# A nanobody against a DUF2750 domain protein

The target is a DUF2750 domain-containing protein from Pseudomonadota: MIVNQKQLEAVFALPERKKFEYFIKKVADQEQAWGLYCEGWAMAGTNDGRQVLLLWPAREFAEVCRSAQWERFEPRSISVYDLINNVIPVIKTEGNLIGVLYGPDGRGVIPAFSDFEAALDYELGKF

The starting binder is a nanobody: EVQLVESGGGLVQTGGSLRLSCTASGSISKFFNMGWYRQVPGTQYELVAGIFKSGTPFYEDSVKGRFTISRDNAKNTLYLQMNSLKPEDTGMYYCAGHDLEESKNSWGQGTQVTVSS

Computed backbone of the complex, before any changes:
Amino acid sequence: MIVNQKQLEAVFALPERKKFEYFIKKVADQEQAWGLYCEGWAMAGTNDGRQVLLLWPAREFAEVCRSAQWERFEPRSISVYDLINNVIPVIKTEGNLIGVLYGPDGRGVIPAFSDFEAALDYELGKF
Amino acid sequence: EVQLVESGGGLVQTGGSLRLSCTASGSISKFFNMGWYRQVPGTQYELVAGIFKSGTPFYEDSVKGRFTISRDNAKNTLYLQMNSLKPEDTGMYYCAGHDLEESKNSWGQGTQVTVSS
Repeated sequence: MIVNQKQLEAVFALPERKKFEYFIKKVADQEQAWGLYCEGWAMAGTNDGRQVLLLWPAREFAEVCRSAQWERFEPRSISVYDLINNVIPVIKTEGNLIGVLYGPDGRGVIPAFSDFEAALDYELGKF
Repeated sequence: EVQLVESGGGLVQTGGSLRLSCTASGSISKFFNMGWYRQVPGTQYELVAGIFKSGTPFYEDSVKGRFTISRDNAKNTLYLQMNSLKPEDTGMYYCAGHDLEESKNSWGQGTQVTVSS
């Protein structure tokens, strides 16, 4: 999928609810999500010591967030099925979080896992 | 590659102002976004302010209303006007830009800002 610069800006400017809806729709449609990878997935810290796995709906979104500590990271896809069956359960067990569509402005969405899982199931096959 | 050089840092009292400049060796119109980051030694870089290719600015909450980012594409220069400075604004300030087509970041060497009480 090719996402031009104007589209990137517009999506990063969406309100949180719309960011979440956009992420879910694109991930379900393309059957993959994107993270930043370098001997491990890029994780951001929270004030309470938890880690946030950072995910984007397309390669270009992840690419523009390769700044500061992520400079040597590369965009890498995670199949939506691997995300549901393996990644989400591990993150939950570790007591960590998932963040979606964090932009260069540092704004994004941390959905509740129940909302995240329900939204993906609905879009993929309405389980 | 485009080189970025910051200037305008210095020592200033609380409540004072500084204007940082970031001059590029080539066109800044290529960058999807440019921004200013700051660091106190031993900490991670903190976004201060940025500007998208469209000209839309964005700011960290702690500087909103006090700092203004702008750019002049004709002069290949990014600016940060810093007003009402506070001691917590002290740090090394870096200019950065992201070239989406080349998948590369450009960073300057930094300019020191020190705000005394």

Numbering runs sequentially along each chain, with no antibody scheme. The target's site combines helical residues, including Gln5, Leu8, Glu9, Glu63 and Val64, with loops bearing Arg66, Ala68, Glu71, Pro104, Asp105 and Arg107. The binder meets it with all three CDR loops and part of its framework.

Every structure and binding effect here is computed, and none is measured. Each candidate makes one substitution in the baseline, the best binder up to that point.

## CDR2 and CDR1 near Glu9 and Pro104

The binder's Thr56, in CDR2, only grazes target Glu9. Would changing threonine 56 to isoleucine hurt the binder's grip?

Yes, it is predicted to weaken binding, so Thr56 stays. The candidate has no reliable pose, which leaves the cause uncertain. Isoleucine replaces a hydroxyl with hydrocarbon, which may suit an acidic neighbor poorly.

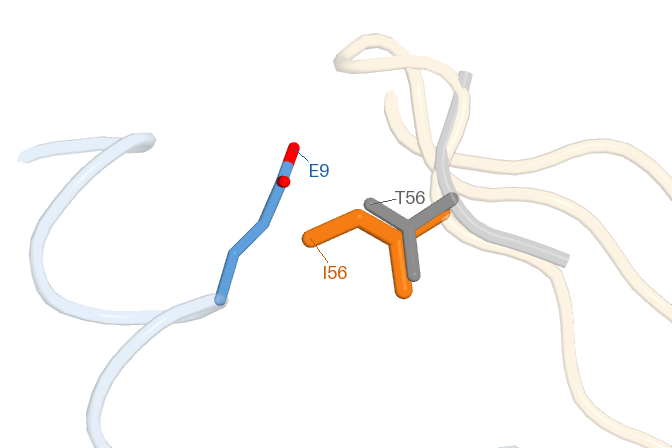
Threonine 56 to isoleucine beside target Glu9, with the old side chain gray, the new one orange and the target blue. Here and below, any dashes link polar atoms that lie close in one sampled model; only those that persist from model to model count as bonds in the text.

Also in CDR2, Phe52 rests against target Glu9 and Pro104. Would phenylalanine 52 to tyrosine leave the binder binding any differently from the baseline?

Yes, more strongly in the prediction, and Tyr52 joins the baseline. It touches the same residues, so the contacts do not explain the gain. Possibly a ring with a polar tip better suits a spot next to a carboxylate.

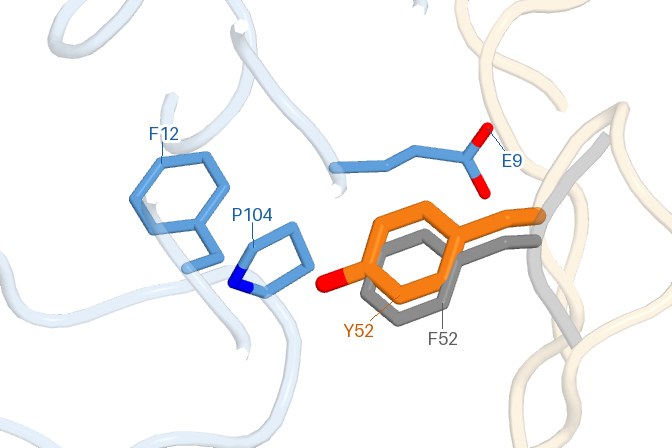
Phenylalanine 52 to tyrosine, with target Glu9, Phe12 and Pro104.

In CDR1, Asn33 now hardly reaches target Pro104. True or false: changing asparagine 33 to leucine gives a looser binder.

False; predicted binding is tighter, and Leu33 is carried forward. Leucine packs against Pro104, whose nonpolar ring probably favors it over a short amide. Elsewhere, binder Ser103 gains a hydrogen bond to target Glu63, while binder Tyr52 and His98 slip off target Pro104 and Val64, respectively.

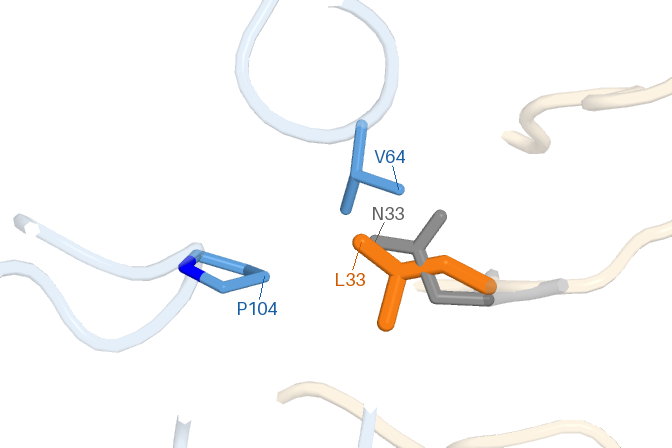
Asparagine 33 to leucine, with target Val64 and Pro104.

Tyr59, in CDR2, makes only glancing contact with target Arg107. Would tyrosine 59 to glutamine cost the binder any grip?

No, binding is expected to hold steady, and the baseline keeps Tyr59. Glutamine is just as remote from Arg107, suggesting that this position contributes little directly. Binder Tyr37 picks up target Ser67, while binder Leu100 loses target Gln5 and binder Asn105 loses target Glu71.

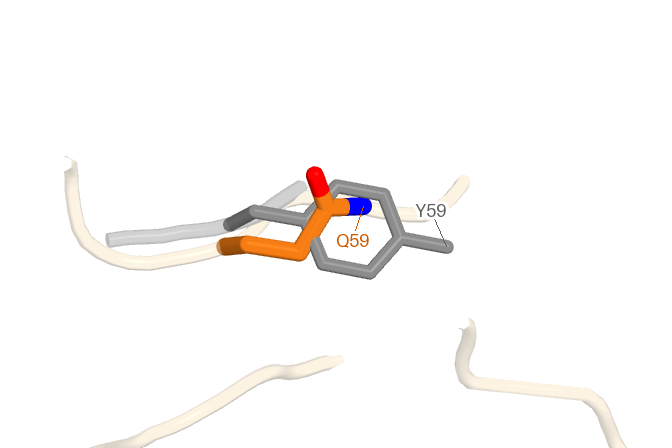
Tyrosine 59 to glutamine, with no target residue near enough to draw.

## CDR3 at Glu63 and Val64

The binder's His98 forms a hydrogen bond with target Glu63. Would histidine 98 to arginine change how it binds?

Yes, it is computed to bind more strongly, and Arg98 enters the baseline. Arginine forms a salt bridge with Glu63, hydrogen-bonds to that residue's backbone and lies against target Arg66. The charge pairing apparently outweighs the repulsion between the arginines.

Nearby, binder Ser103 trades its backbone hydrogen bond to Arg66 for one from its side chain. Binder Tyr52 regains target Pro104, and binder Tyr45 leaves target Ala68.

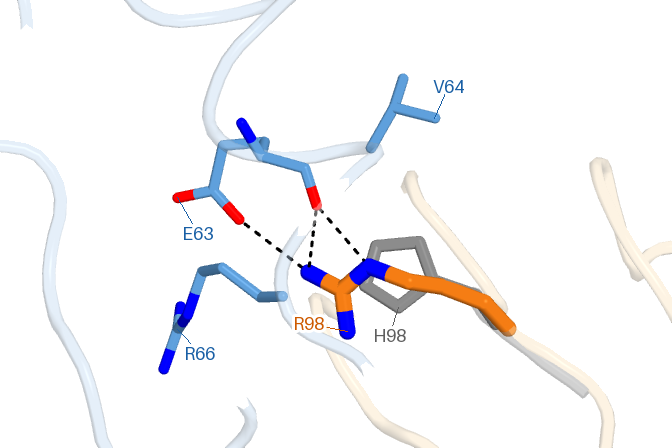
Histidine 98 to arginine, with target Glu63, Val64 and Arg66.

Leu100, further along CDR3, nestles against target Gln5, Glu63 and Val64. True or false: the leucine 100 to isoleucine candidate binds less tightly than the baseline.

True, according to the prediction, so Leu100 remains. Isoleucine keeps Gln5 and Val64 but loses Glu63. These side chains have the same size and similar hydrophobicity, so shape is the likely cause: isoleucine branches closer to the backbone and fills the space differently.

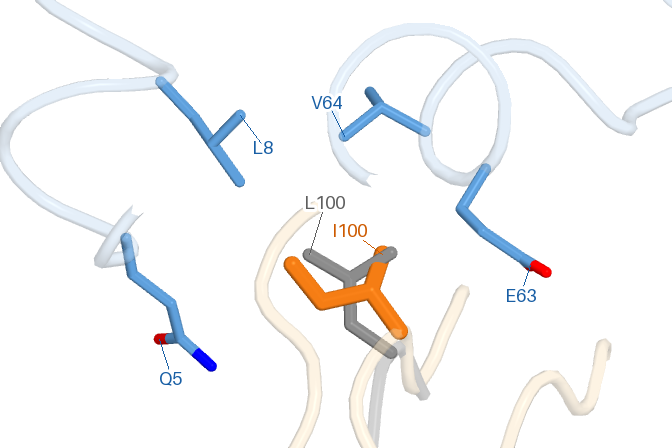
Leucine 100 to isoleucine, with target Gln5, Leu8, Glu63 and Val64.

## CDR1 and CDR2 between the helices and the Pro104 loop

The baseline's Leu33 sits against target Pro104. Would leucine 33 to histidine loosen the binder's hold?

No, predicted binding is about level, and Leu33 is retained. Histidine still packs on Pro104 and adds a hydrogen bond to the backbone of target Val64, while the backbone of binder Tyr59 bonds to target Arg107. The additions bring no clear benefit. Covering the proline seems to matter more than being strictly nonpolar.

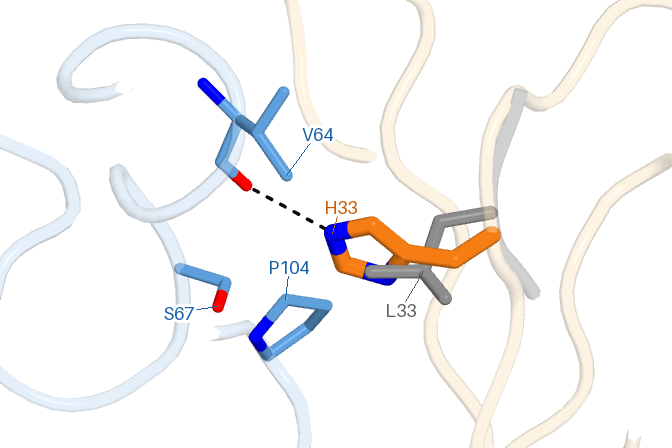
Leucine 33 to histidine, with target Val64, Ser67 and Pro104.

In the current baseline, Thr56 donates a hydrogen bond to target Glu9. Would threonine 56 to asparagine make any difference to binding?

No, essentially none is predicted, and Thr56 stays. Asparagine also bonds to Glu9, its amide apparently standing in for the hydroxyl.

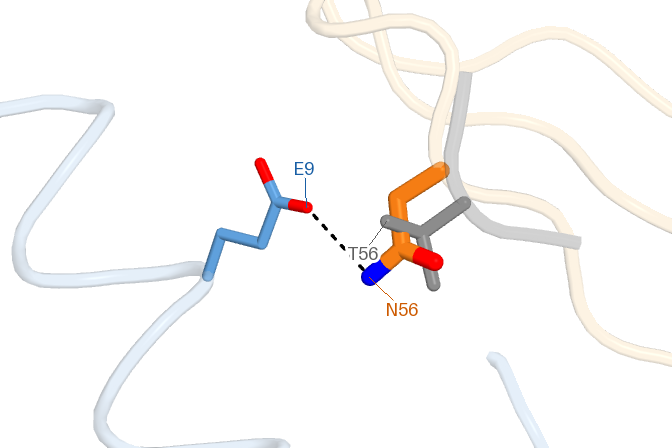
Threonine 56 to asparagine, with target Glu9.

Phe58, in CDR2, lies across target Pro104 and Asp105. True or false: phenylalanine 58 to aspartate lowers the binder's affinity.

True; computed affinity falls sharply, and Phe58 is kept. No dependable pose emerges. Aspartate removes a broad packing surface and would bring a negative charge near Asp105, and either could contribute.

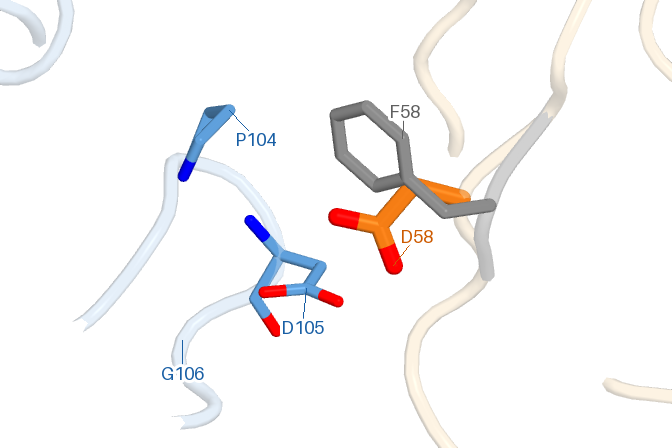
Phenylalanine 58 to aspartate, laid onto the baseline's pose, with target Pro104, Asp105 and Gly106.

In CDR1, Phe32 fits against target Gln5, Leu8 and Val64. Would phenylalanine 32 to serine hurt the grip?

Yes, it is predicted to weaken binding greatly, so Phe32 remains. The binder adopts a different pose, in which Ser32 merely brushes target Ala118. The ring probably anchors the binder on the nonpolar patch between the helices, which a small polar side chain cannot cover.

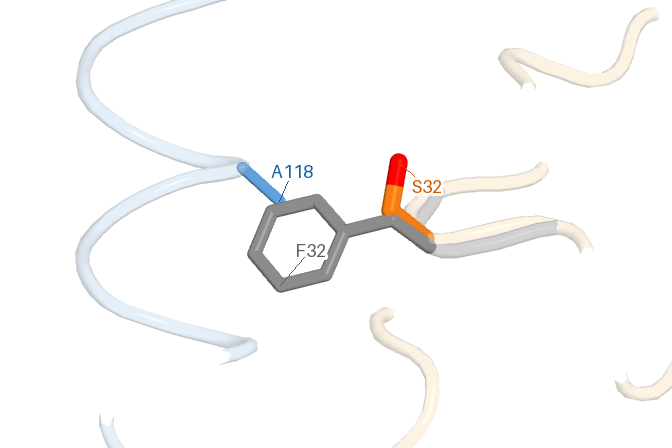
Phenylalanine 32 to serine, with the old binder laid onto the new pose near target Ala118.

## CDR3 at Glu63 and Arg66

The binder's Arg98 pairs with target Glu63, bonds to its backbone and leans on target Arg66. Would arginine 98 to glutamine alter binding?

Yes, the modelled binding is far weaker, and Arg98 stays. The pose changes, with Gln98 touching target Gly40 and bonding to the backbone of target Trp41. Glutamine lacks arginine's charge and reach, and it may be unable to hold CDR3 at Glu63.

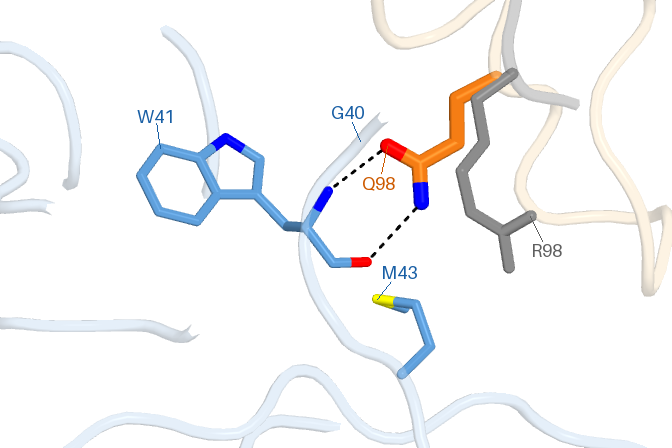
Arginine 98 to glutamine, with the old binder laid onto the new pose near target Gly40, Trp41 and Met43.

Ser103, in CDR3, hydrogen-bonds to both target Glu63 and Arg66. True or false: the serine 103 to glycine candidate holds the target less tightly.

True, it is expected to bind less tightly, and Ser103 is kept. Glycine makes no lasting contact with the target. The missing hydroxyl is the simplest explanation, though a more flexible loop could also play a part.

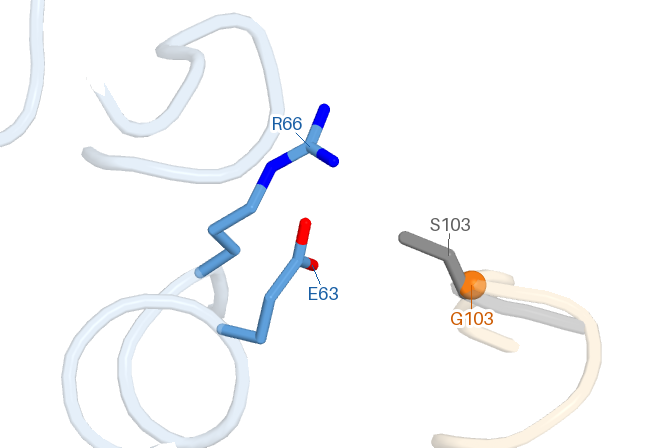
Serine 103 to glycine, with target Glu63 and Arg66.

## CDR2 and CDR3 across the site

The baseline's Tyr52 packs against target Glu9 and Pro104. Would tyrosine 52 to glutamate weaken the binder's hold?

Yes, by a large predicted margin, so Tyr52 remains. The pose is too uncertain to interpret. Glutamate would give up the ring that meets Pro104 and set an acid beside Glu9, both plausible costs.

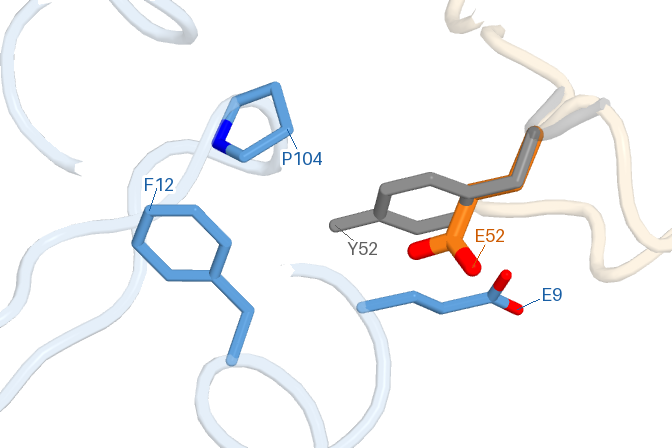
Tyrosine 52 to glutamate, laid onto the baseline's pose, with target Glu9, Phe12 and Pro104.

Asn105, in CDR3, hydrogen-bonds to the backbone of target Arg66 and touches target Glu71. Would asparagine 105 to glutamate leave binding any different?

Yes, much weaker in the prediction, and Asn105 stays. Glutamate packs on target Ser67 instead. It cannot donate a hydrogen bond as the amide can, and Glu71 may repel it.

The disturbance spreads: binder Arg98 loses its hold on target Arg66 and the Glu63 backbone, and binder Tyr52 leaves target Pro104. New contacts from binder Tyr45 to target Ala68, and from the binder's Ser103 backbone to Arg66, evidently do not compensate.

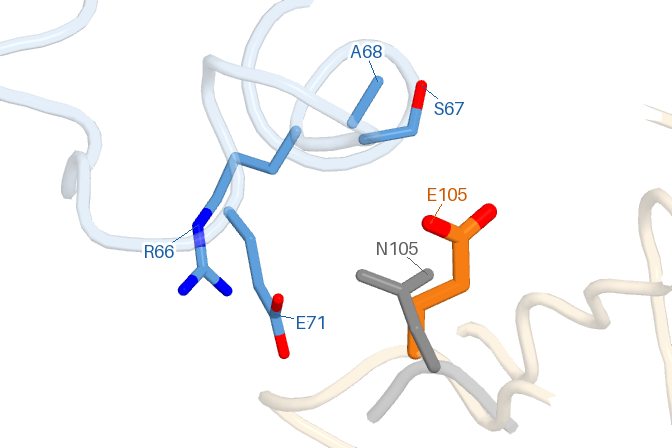
Asparagine 105 to glutamate, with target Arg66, Ser67, Ala68 and Glu71.

Back in CDR2, Phe58 covers target Pro104 and Asp105. True or false: phenylalanine 58 to lysine makes a weaker binder.

True; predicted binding is far weaker, with no trustworthy pose, and Phe58 is retained. Lysine could in principle pair with Asp105, yet it fares poorly, as aspartate does. Since both charges fail, the lost ring is the likelier explanation.

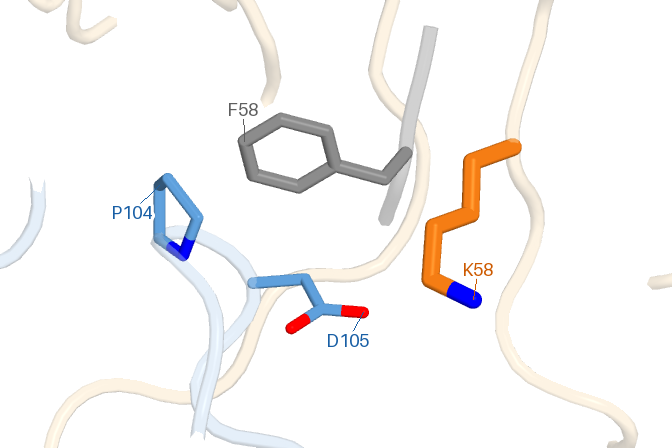
Phenylalanine 58 to lysine, with target Pro104 and Asp105.

The hydroxyl of binder Ser103 links target Glu63 and Arg66. Would serine 103 to tyrosine harm the grip?

Yes, computed binding drops steeply, so Ser103 stays. Tyrosine packs against Glu63 without serine's hydrogen bonds. Binder Arg98 also comes off target Arg66, and binder Leu100 off target Gln5. Together with the glycine result, this suggests that the position needs a hydroxyl close to the backbone and tolerates bulk poorly.

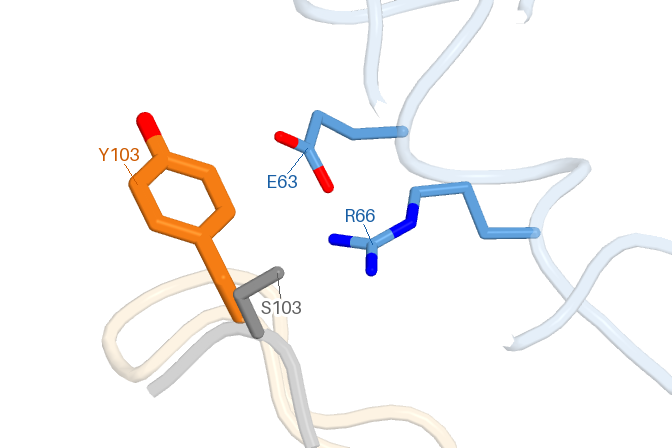
Serine 103 to tyrosine, with target Glu63 and Arg66.

In CDR2, Thr56 holds its hydrogen bond to target Glu9. Would threonine 56 to histidine shift binding either way?

No, it is predicted to be roughly equal, and the baseline is unchanged. Histidine only skims Glu9, so that bond appears dispensable. All the polar residues tried here perform similarly, whereas isoleucine, tried in the starting binder, does worse.

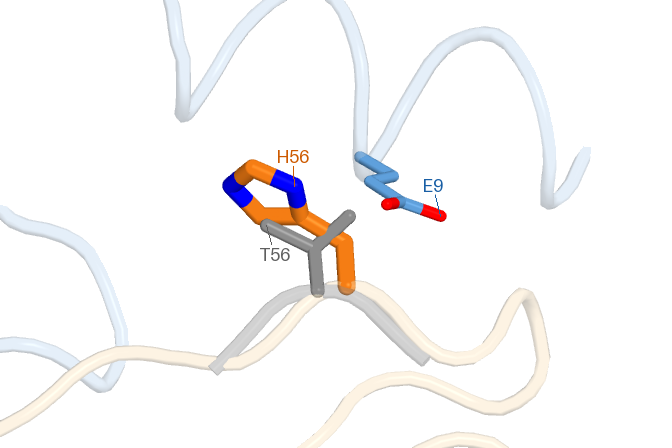
Threonine 56 to histidine, with target Glu9.

## The whole interface

The best design carries asparagine 33 to leucine, phenylalanine 52 to tyrosine and histidine 98 to arginine. It is predicted to bind far better than the starting nanobody, and its interface is modelled with confidence.

Its sequence is: EVQLVESGGGLVQTGGSLRLSCTASGSISKFFLMGWYRQVPGTQYELVAGIYKSGTPFYEDSVKGRFTISRDNAKNTLYLQMNSLKPEDTGMYYCAGRDLEESKNSWGQGTQVTVSS

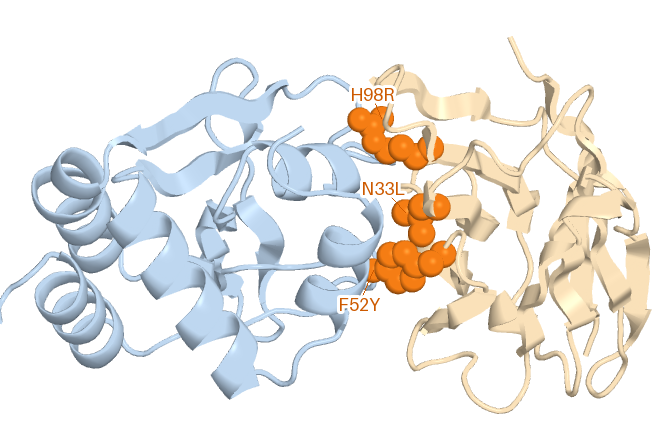
The final complex, with the target pale blue, the binder pale orange and the side chains that differ from the start as orange spheres.

## What this target wants from a binder

The predictions favor aromatic rings at binder positions 32, 52 and 58. Phe32 covers target Gln5, Leu8 and Val64, Tyr52 meets target Glu9 and Pro104, and Phe58 lies over target Pro104 and Asp105. Leucine or histidine at binder position 33 adds packing on the same proline.

In CDR3, they favor arginine at 98 to pair with target Glu63, and leucine at 100 to fit the helical surface. Small polar side chains complete the loop's contacts: Ser103 bonds to target Glu63 and Arg66, and Asn105 to the Arg66 backbone.

Binder position 56 accepts several polar residues, and 59 tolerates glutamine. The framework contacts, including binder Asp61 with target Arg107 and binder Trp107 with target Ala68 and Glu71, remain untested.

The predictions argue against acids at binder positions 52, 58 and 105, lysine at 58, serine at 32, glutamine at 98, isoleucine at 56 or 100, and glycine or tyrosine at 103.